# Mutating a minibinder against a ferritin-like protein

The starting design is a 79-residue minibinder that lays two helices against its target, a ferritin-like domain-containing protein from an Acidobacteriota bacterium. All structures and outcomes here are computed, and none has been measured.

Target: MAIKTLQEKFTHGLGDIYDAEHRFLEAQQKMLPSATAETVITALETHITETEEQIENLKQVFELLGLSAKRVSCDGAAGIVSEGNKLLKETSDVPTLADLAIVGGCSKVEHYEIASYRGLISAAETMGQADVVKLLTKNLQQEEKTAQTLEQSMPMLLKQAAQSATATA

Starting design: SNERAYFVDKTQNDIAVDEEDVETYAKVIAALNEKLAKLEAEGDKHKKLIARAKRRVEVFKGKHARKKQAIAENKALLQ

In silico complex, binder last:
Amino acid sequence: MAIKTLQEKFTHGLGDIYDAEHRFLEAQQKMLPSATAETVITALETHITETEEQIENLKQVFELLGLSAKRVSCDGAAGIVSEGNKLLKETSDVPTLADLAIVGGCSKVEHYEIASYRGLISAAETMGQADVVKLLTKNLQQEEKTAQTLEQSMPMLLKQAAQSATATA
Amino acid sequence: SNERAYFVDKTQNDIAVDEEDVETYAKVIAALNEKLAKLEAEGDKHKKLIARAKRRVEVFKGKHARKKQAIAENKALLQ
């Protein structure tokens, strides 16, 4: 219903990121069979494991607050997943382009989550909830590391894609 | 009581999430097996890709089995 307090906005935001993590986990798992490059497959497998850990950390946050872990529909996550699936379908015949689509979609996911976790951490700090801050910070740190790894892999993947198009021409 | 109602609601929610995971794992396994069938039909030139896909199938079969067990245990708690 209406959100009238900082605590209510924070709780709503926890449900929102919890929903987002589930949507992103499902999407990453469904994309894995389409990945071809070993670096892309490894990145997805690692991030799937980390996302599972992040979901468990969010469940602990809900427990610390005396709340049931419930998803609040995250339209932002749904949109990112929908766009990622669409591009993957459009590139499915060219493995190097499909790999780029996967990594690009994952990079958007990471930056969306970084923004969300930073906002939640700032709110938790303001409300003096130190144990919640610690758990959310663990998730943020994983997302920041993953975003850096994905960005560092892009130049090689782009070179491979450009060479594939030249070879088939 | 309120404590029992909370427990039932939480356990039912956990079951629903796990059931979605089981559906996802099944779809991933099916997609990997379809990829395997195509790779194997092309003979020996895809040995590394075939081995990698087989390992991924086994990972997701493990995930699938663990989640089905978790669902069964949680359903037993509600009886």

Along the binder's first helix, Y6, D9, N13 and E20 meet the target's loop at S68 to R71, while T24, K27, V28, A31, L32 and K35 follow the target from E26 to A35. From the second helix, R52 and K63 pair with target glutamates, and R56 and F60 rest on target L32. Below, residues belong to the binder unless marked as the target's.

## T to Q at position 24

T24 sits against target E26 and K30. If you make this mutation, predicted binding drops sharply, and the candidate has no reliable placement. Glutamine may be too long for a spot that accommodates compact threonine. T24 stays.

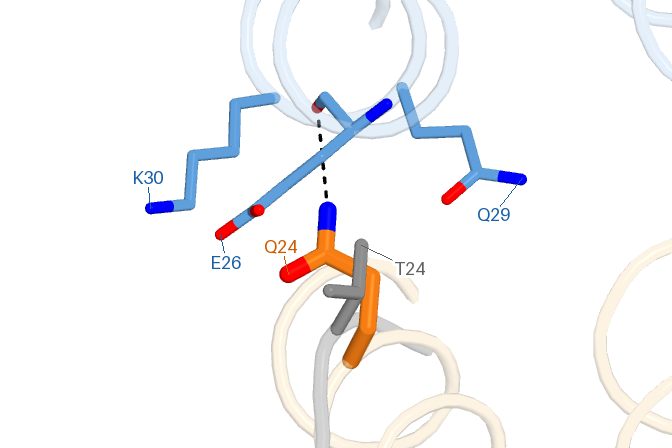
T to Q at position 24 beside target E26, Q29 and K30, with the old side chain gray, the new one orange and target residues blue. Dashes in these pictures mark polar contacts in a single prediction; the text counts only contacts that most of the models share.

## K to Y at position 63

K63 forms a salt bridge with target E52. With tyrosine, the binder is expected to bind far less avidly. No convincing complex emerges, plausibly because a neutral ring cannot replace the charge pair. K63 stays.

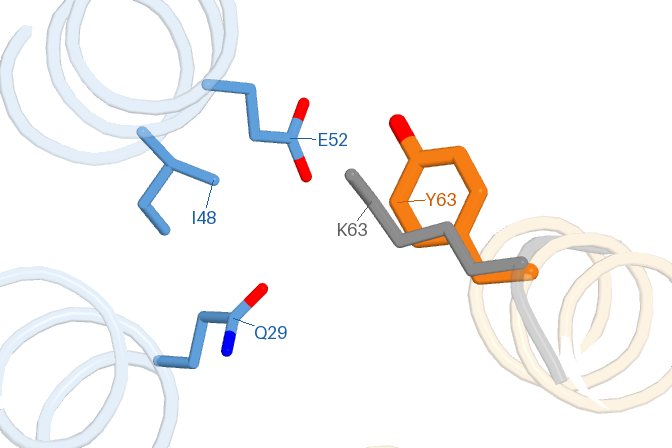
K to Y at position 63, overlaid on the earlier pose, near target Q29, I48 and E52.

## V to H at position 28, R to H at position 52

V28 touches target Q29, K30 and P33. R52 forms salt bridges with target E38 and E45, hydrogen-bonds to target T42 and leans on target I41. This candidate binds far worse in the prediction, and its placement is uncertain. Histidine could crowd the first site or fall short at the second, but the effects cannot be separated. Neither mutation is kept.

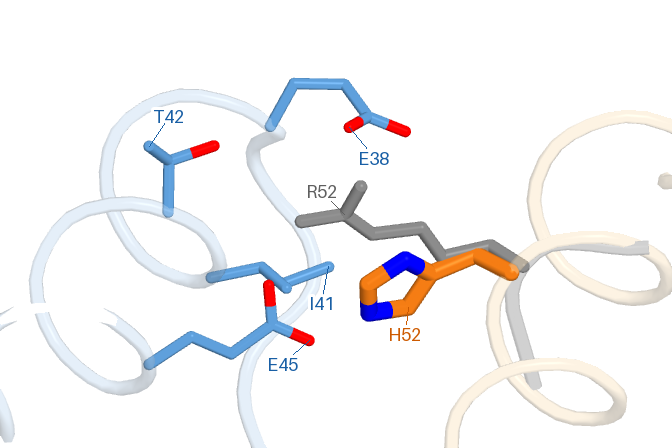
R to H at position 52, overlaid on the earlier pose, with target E38, I41, T42 and E45.

## A to L at position 31, L to V at position 32

A31 and L32 both touch target P33. From what the model says, this pair likely diminishes binding. Both new residues still reach that proline, but V28 loses it, and Y6 leaves target S68. Redistributing the bulk may shift the helix, and the pair is set aside.

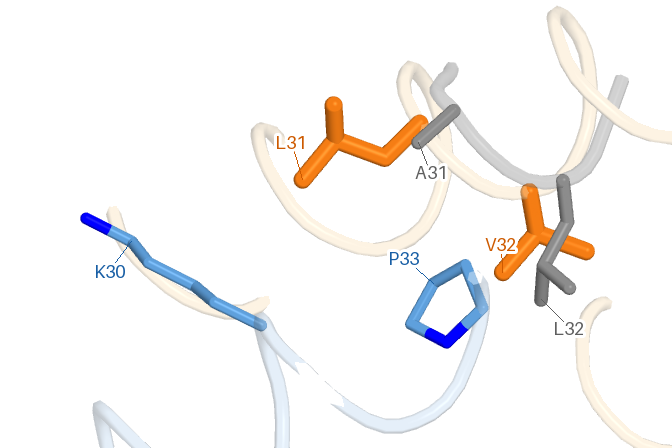
A to L at position 31 and L to V at position 32, near target K30 and P33.

## V to A at position 28

Here V28, lying against target Q29, K30 and P33, changes alone. The candidate behaves as a badly compromised binder in the model, with no dependable pose. Alanine probably leaves too little side chain to fill the space. V28 stays.

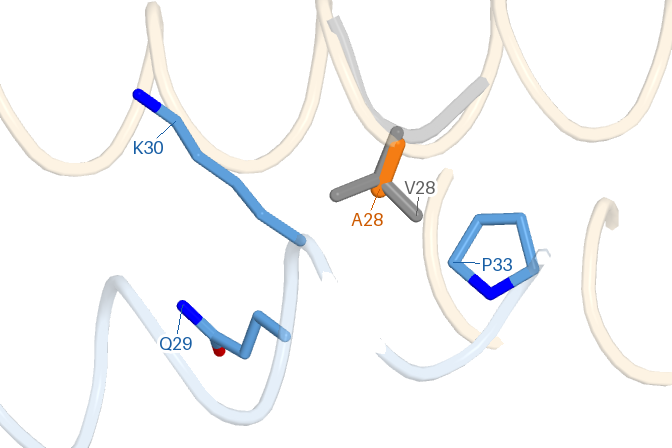
V to A at position 28, overlaid on the earlier pose, with target Q29, K30 and P33.

## Y to L at position 6, K to Y at position 35

Y6 rests on target S68, and K35 hydrogen-bonds to the backbone of target P33 and A35. Predicted binding under these mutations is severely impaired, and no clear docking emerges. Losing lysine's hydrogen bonds could matter, though either change may be responsible. Both are dropped.

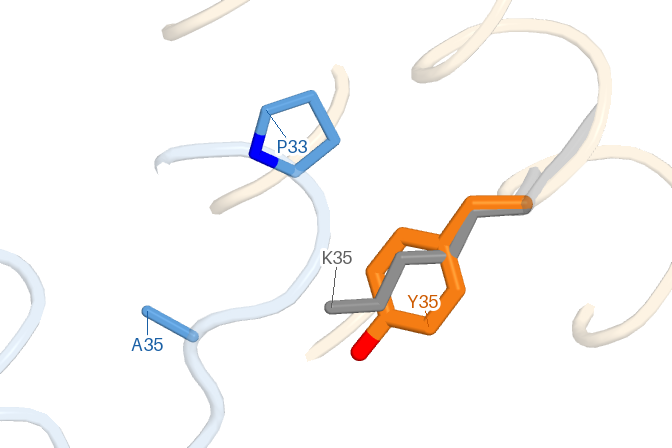
K to Y at position 35, overlaid on the earlier pose, with target P33 and A35.

## K to E at position 27

K27 lies close to target K30, another positive charge. If you make this mutation, predicted binding goes up. E27 forms a salt bridge with that lysine, so relief of repulsion likely helps, perhaps along with the new attraction. This candidate becomes the best design so far.

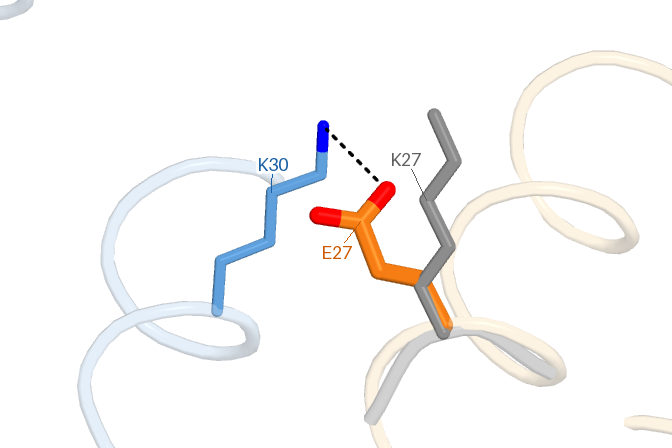
K to E at position 27 beside target K30.

## V to F at position 28

V28 still nestles against target Q29, K30 and P33. With phenylalanine, the model suggests much less avid binding and cannot place the binder reliably. The ring is probably too large; since alanine also fares poorly, the site appears selective for size. V28 stays.

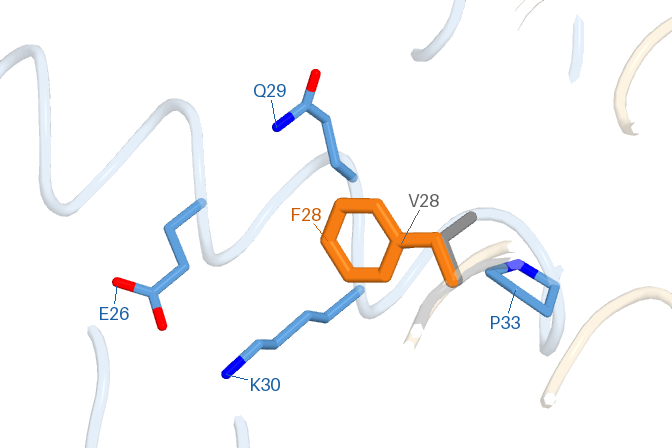
V to F at position 28, overlaid on the earlier pose, with target E26, Q29, K30 and P33.

## V to D at position 28, R to W at position 52

V28 meets target Q29, K30 and P33, while R52 engages target E38, I41, T42 and E45. The computed verdict is far worse binding, without a trustworthy pose. Aspartate may bury a charge, and tryptophan cannot form salt bridges, but their separate costs are unknown. Neither carries forward.

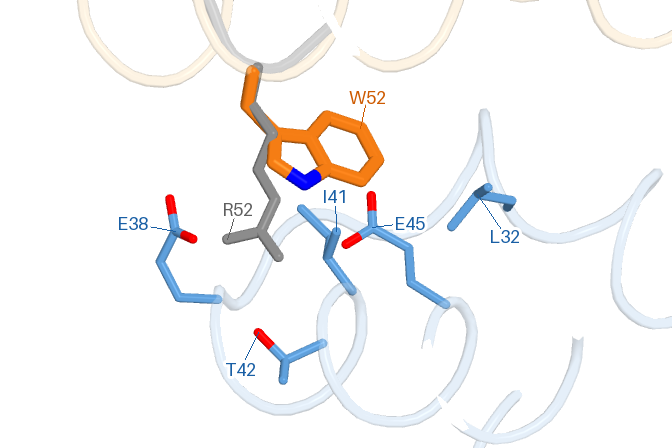
R to W at position 52, overlaid on the earlier pose, with target L32, E38, I41, T42 and E45.

## Y to T at position 6, V to Y at position 17

In the best design so far, Y6 touches target L67 and S68 and hydrogen-bonds to the former's backbone, while V17 touches target H22. According to the model, this pair likely has little effect on binding. T6 makes no lasting contact, Y17 lies on target R71, and D9 loses its salt bridge to target K70. Gains may offset losses, or these contacts may matter little. The pair is not adopted.

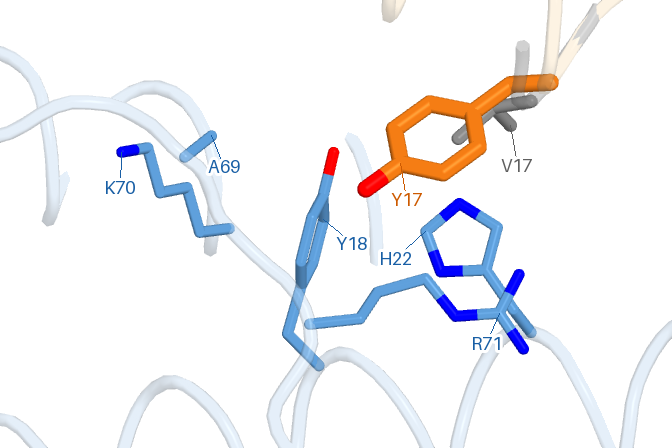
V to Y at position 17 among target Y18, H22, A69, K70 and R71.

## F to S at position 60

F60 covers target Q29 and L32. The serine candidate is modelled as a severely compromised binder. S60 holds no steady contact and Y6 loses target S68, although T24 and Y25 now reach target Q29. Those additions apparently cannot replace the ring's packing, and F60 stays.

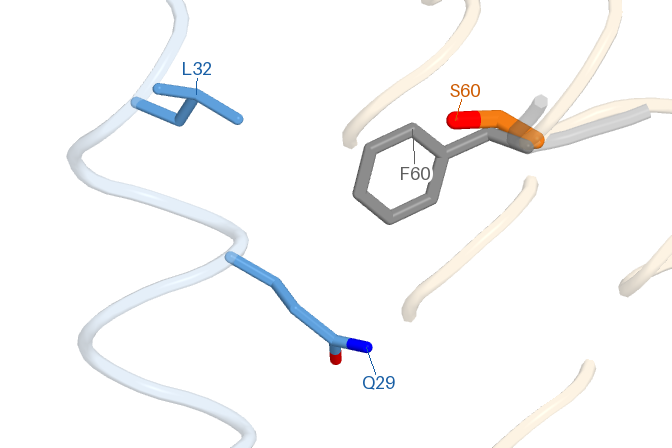
F to S at position 60 beside target Q29 and L32.

## E to A at position 27, F to H at position 60

E27 pairs with target K30, and F60 lies on target Q29 and L32. Computed binding under these mutations is greatly impaired. A27 loses contact and H60 only grazes target L32, while T24 gains target Q29. Either the lost charge pair or the smaller, more polar ring could contribute. Neither mutation is kept.

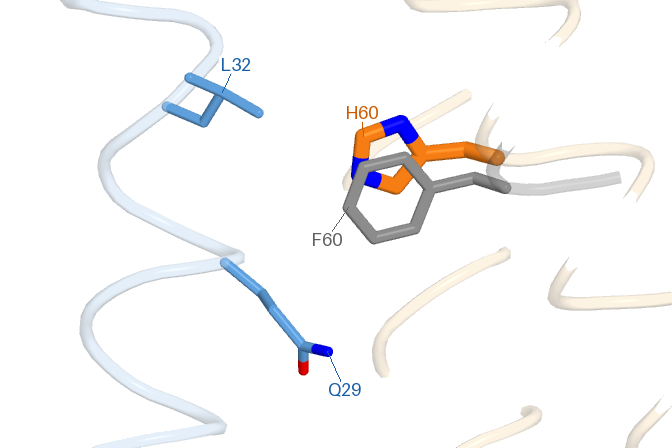
F to H at position 60 beside target Q29 and L32.

## E to I at position 27, L to I at position 36

E27 has its salt bridge to target K30, whereas L36 has no consistent partner on the target. If you make both mutations, predicted binding rises. I27 rests against target K30, and I36 also lacks a steady contact. Isoleucine may suit the lysine's hydrocarbon stem while still avoiding repulsion, but an indirect contribution from I36 cannot be excluded. Both enter the best design so far.

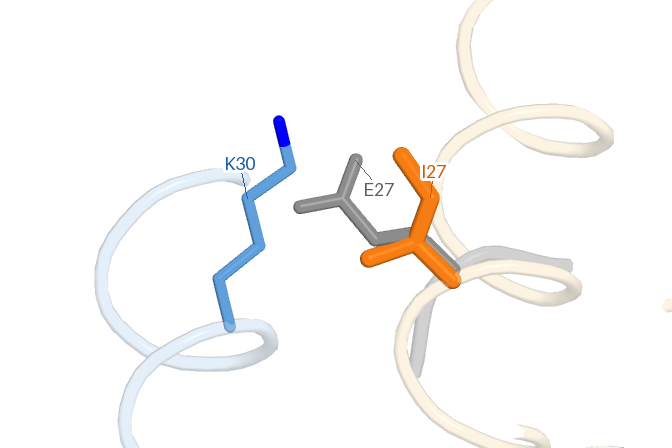
E to I at position 27 beside target K30.

## R to H at position 56

R56 now lies against target L32 and E45, forming a salt bridge with the latter. With histidine, the model suggests the binder may well bind more avidly. H56 keeps both neighbors and exchanges the salt bridge for a hydrogen bond, while Y6 gains contact with target L67. A compact ring may fit here with less flexibility to give up. This candidate becomes the best design so far.

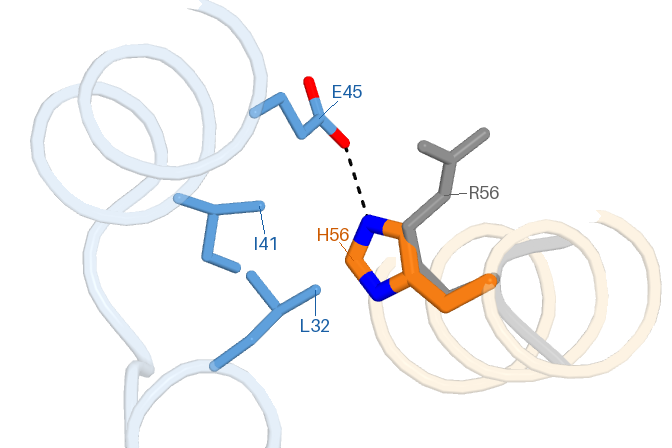
R to H at position 56 with target L32, I41 and E45.

## F to Q at position 60

F60 continues to cover target Q29 and L32. By the model's account, glutamine likely diminishes binding a great deal. Q60 finds no lasting partner, though T24 picks up target Q29. As with serine, a polar side chain seems a poor substitute for a broad hydrophobic one. F60 stays.

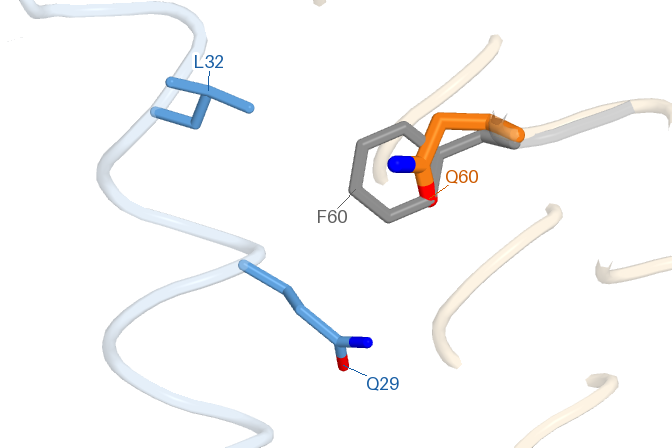
F to Q at position 60 beside target Q29 and L32.

## D to G at position 14

In the best design so far, D14 forms a salt bridge with target K59. The glycine candidate behaves as a roughly equivalent binder in the prediction. G14 makes no steady contact, but K10 gains a salt bridge to target E63, which may compensate. D14 is retained.

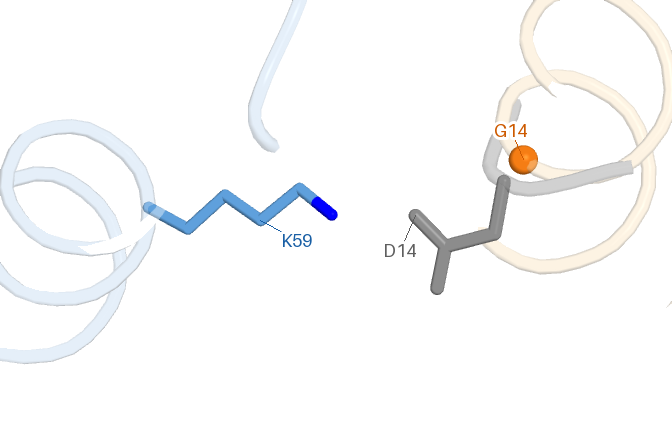
D to G at position 14 beside target K59.

## N to I at position 13

N13 now just brushes target S68, A69 and K70. Predicted binding under this mutation is preserved. I13 settles against target K70 while Y6 loses target L67, possibly an even trade. N13 is retained.

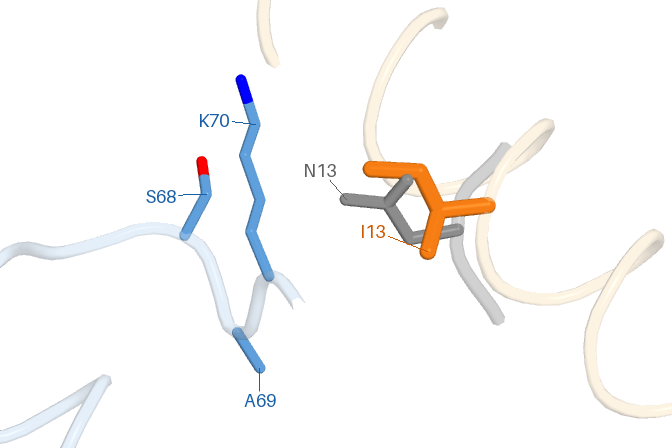
N to I at position 13 with target S68, A69 and K70.

## The final design and what the target wants

The best design overall carries K to I at position 27, L to I at position 36 and R to H at position 56. It is predicted to bind far better than the start, and its interface is modelled with confidence.

Final design: SNERAYFVDKTQNDIAVDEEDVETYAIVIAALNEKIAKLEAEGDKHKKLIARAKRHVEVFKGKHARKKQAIAENKALLQ

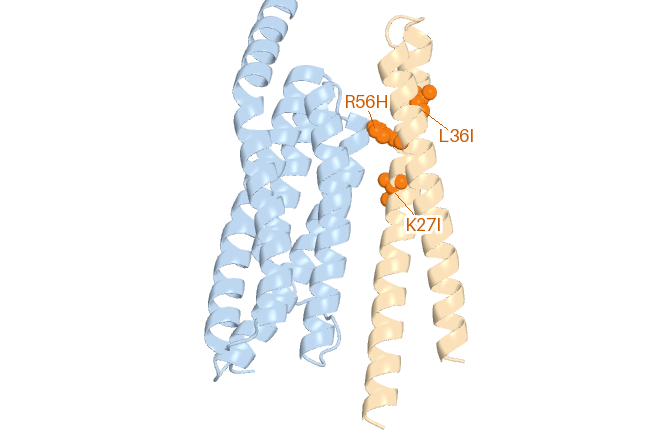
The final complex, with the target pale blue, the binder pale orange and side chains that differ from the start as orange spheres.

On the first helix, the predictions favor compact, branched side chains at T24 and V28, against the target's E26 to K30 stretch. They disfavor glutamine at 24 and either shrinking or enlarging 28. Position 27 does better without a positive charge facing target K30: glutamate helps, and isoleucine, tested together with I36, ranks higher still. Around target P33, they favor keeping A31, L32 and K35, though that evidence comes from paired mutations.

On the second helix, the predictions favor a large hydrophobic ring at 60 over target Q29 and L32, histidine at 56 beside target E45, and a positive charge at 63 for target E52. Arginine at 52 also appears to suit its acidic neighbors on the target, although it is never changed alone. The substitutions tried at 6, 13, 14 and 17 offer no predicted gain, and polar replacements at 60 are among the clearest changes to avoid.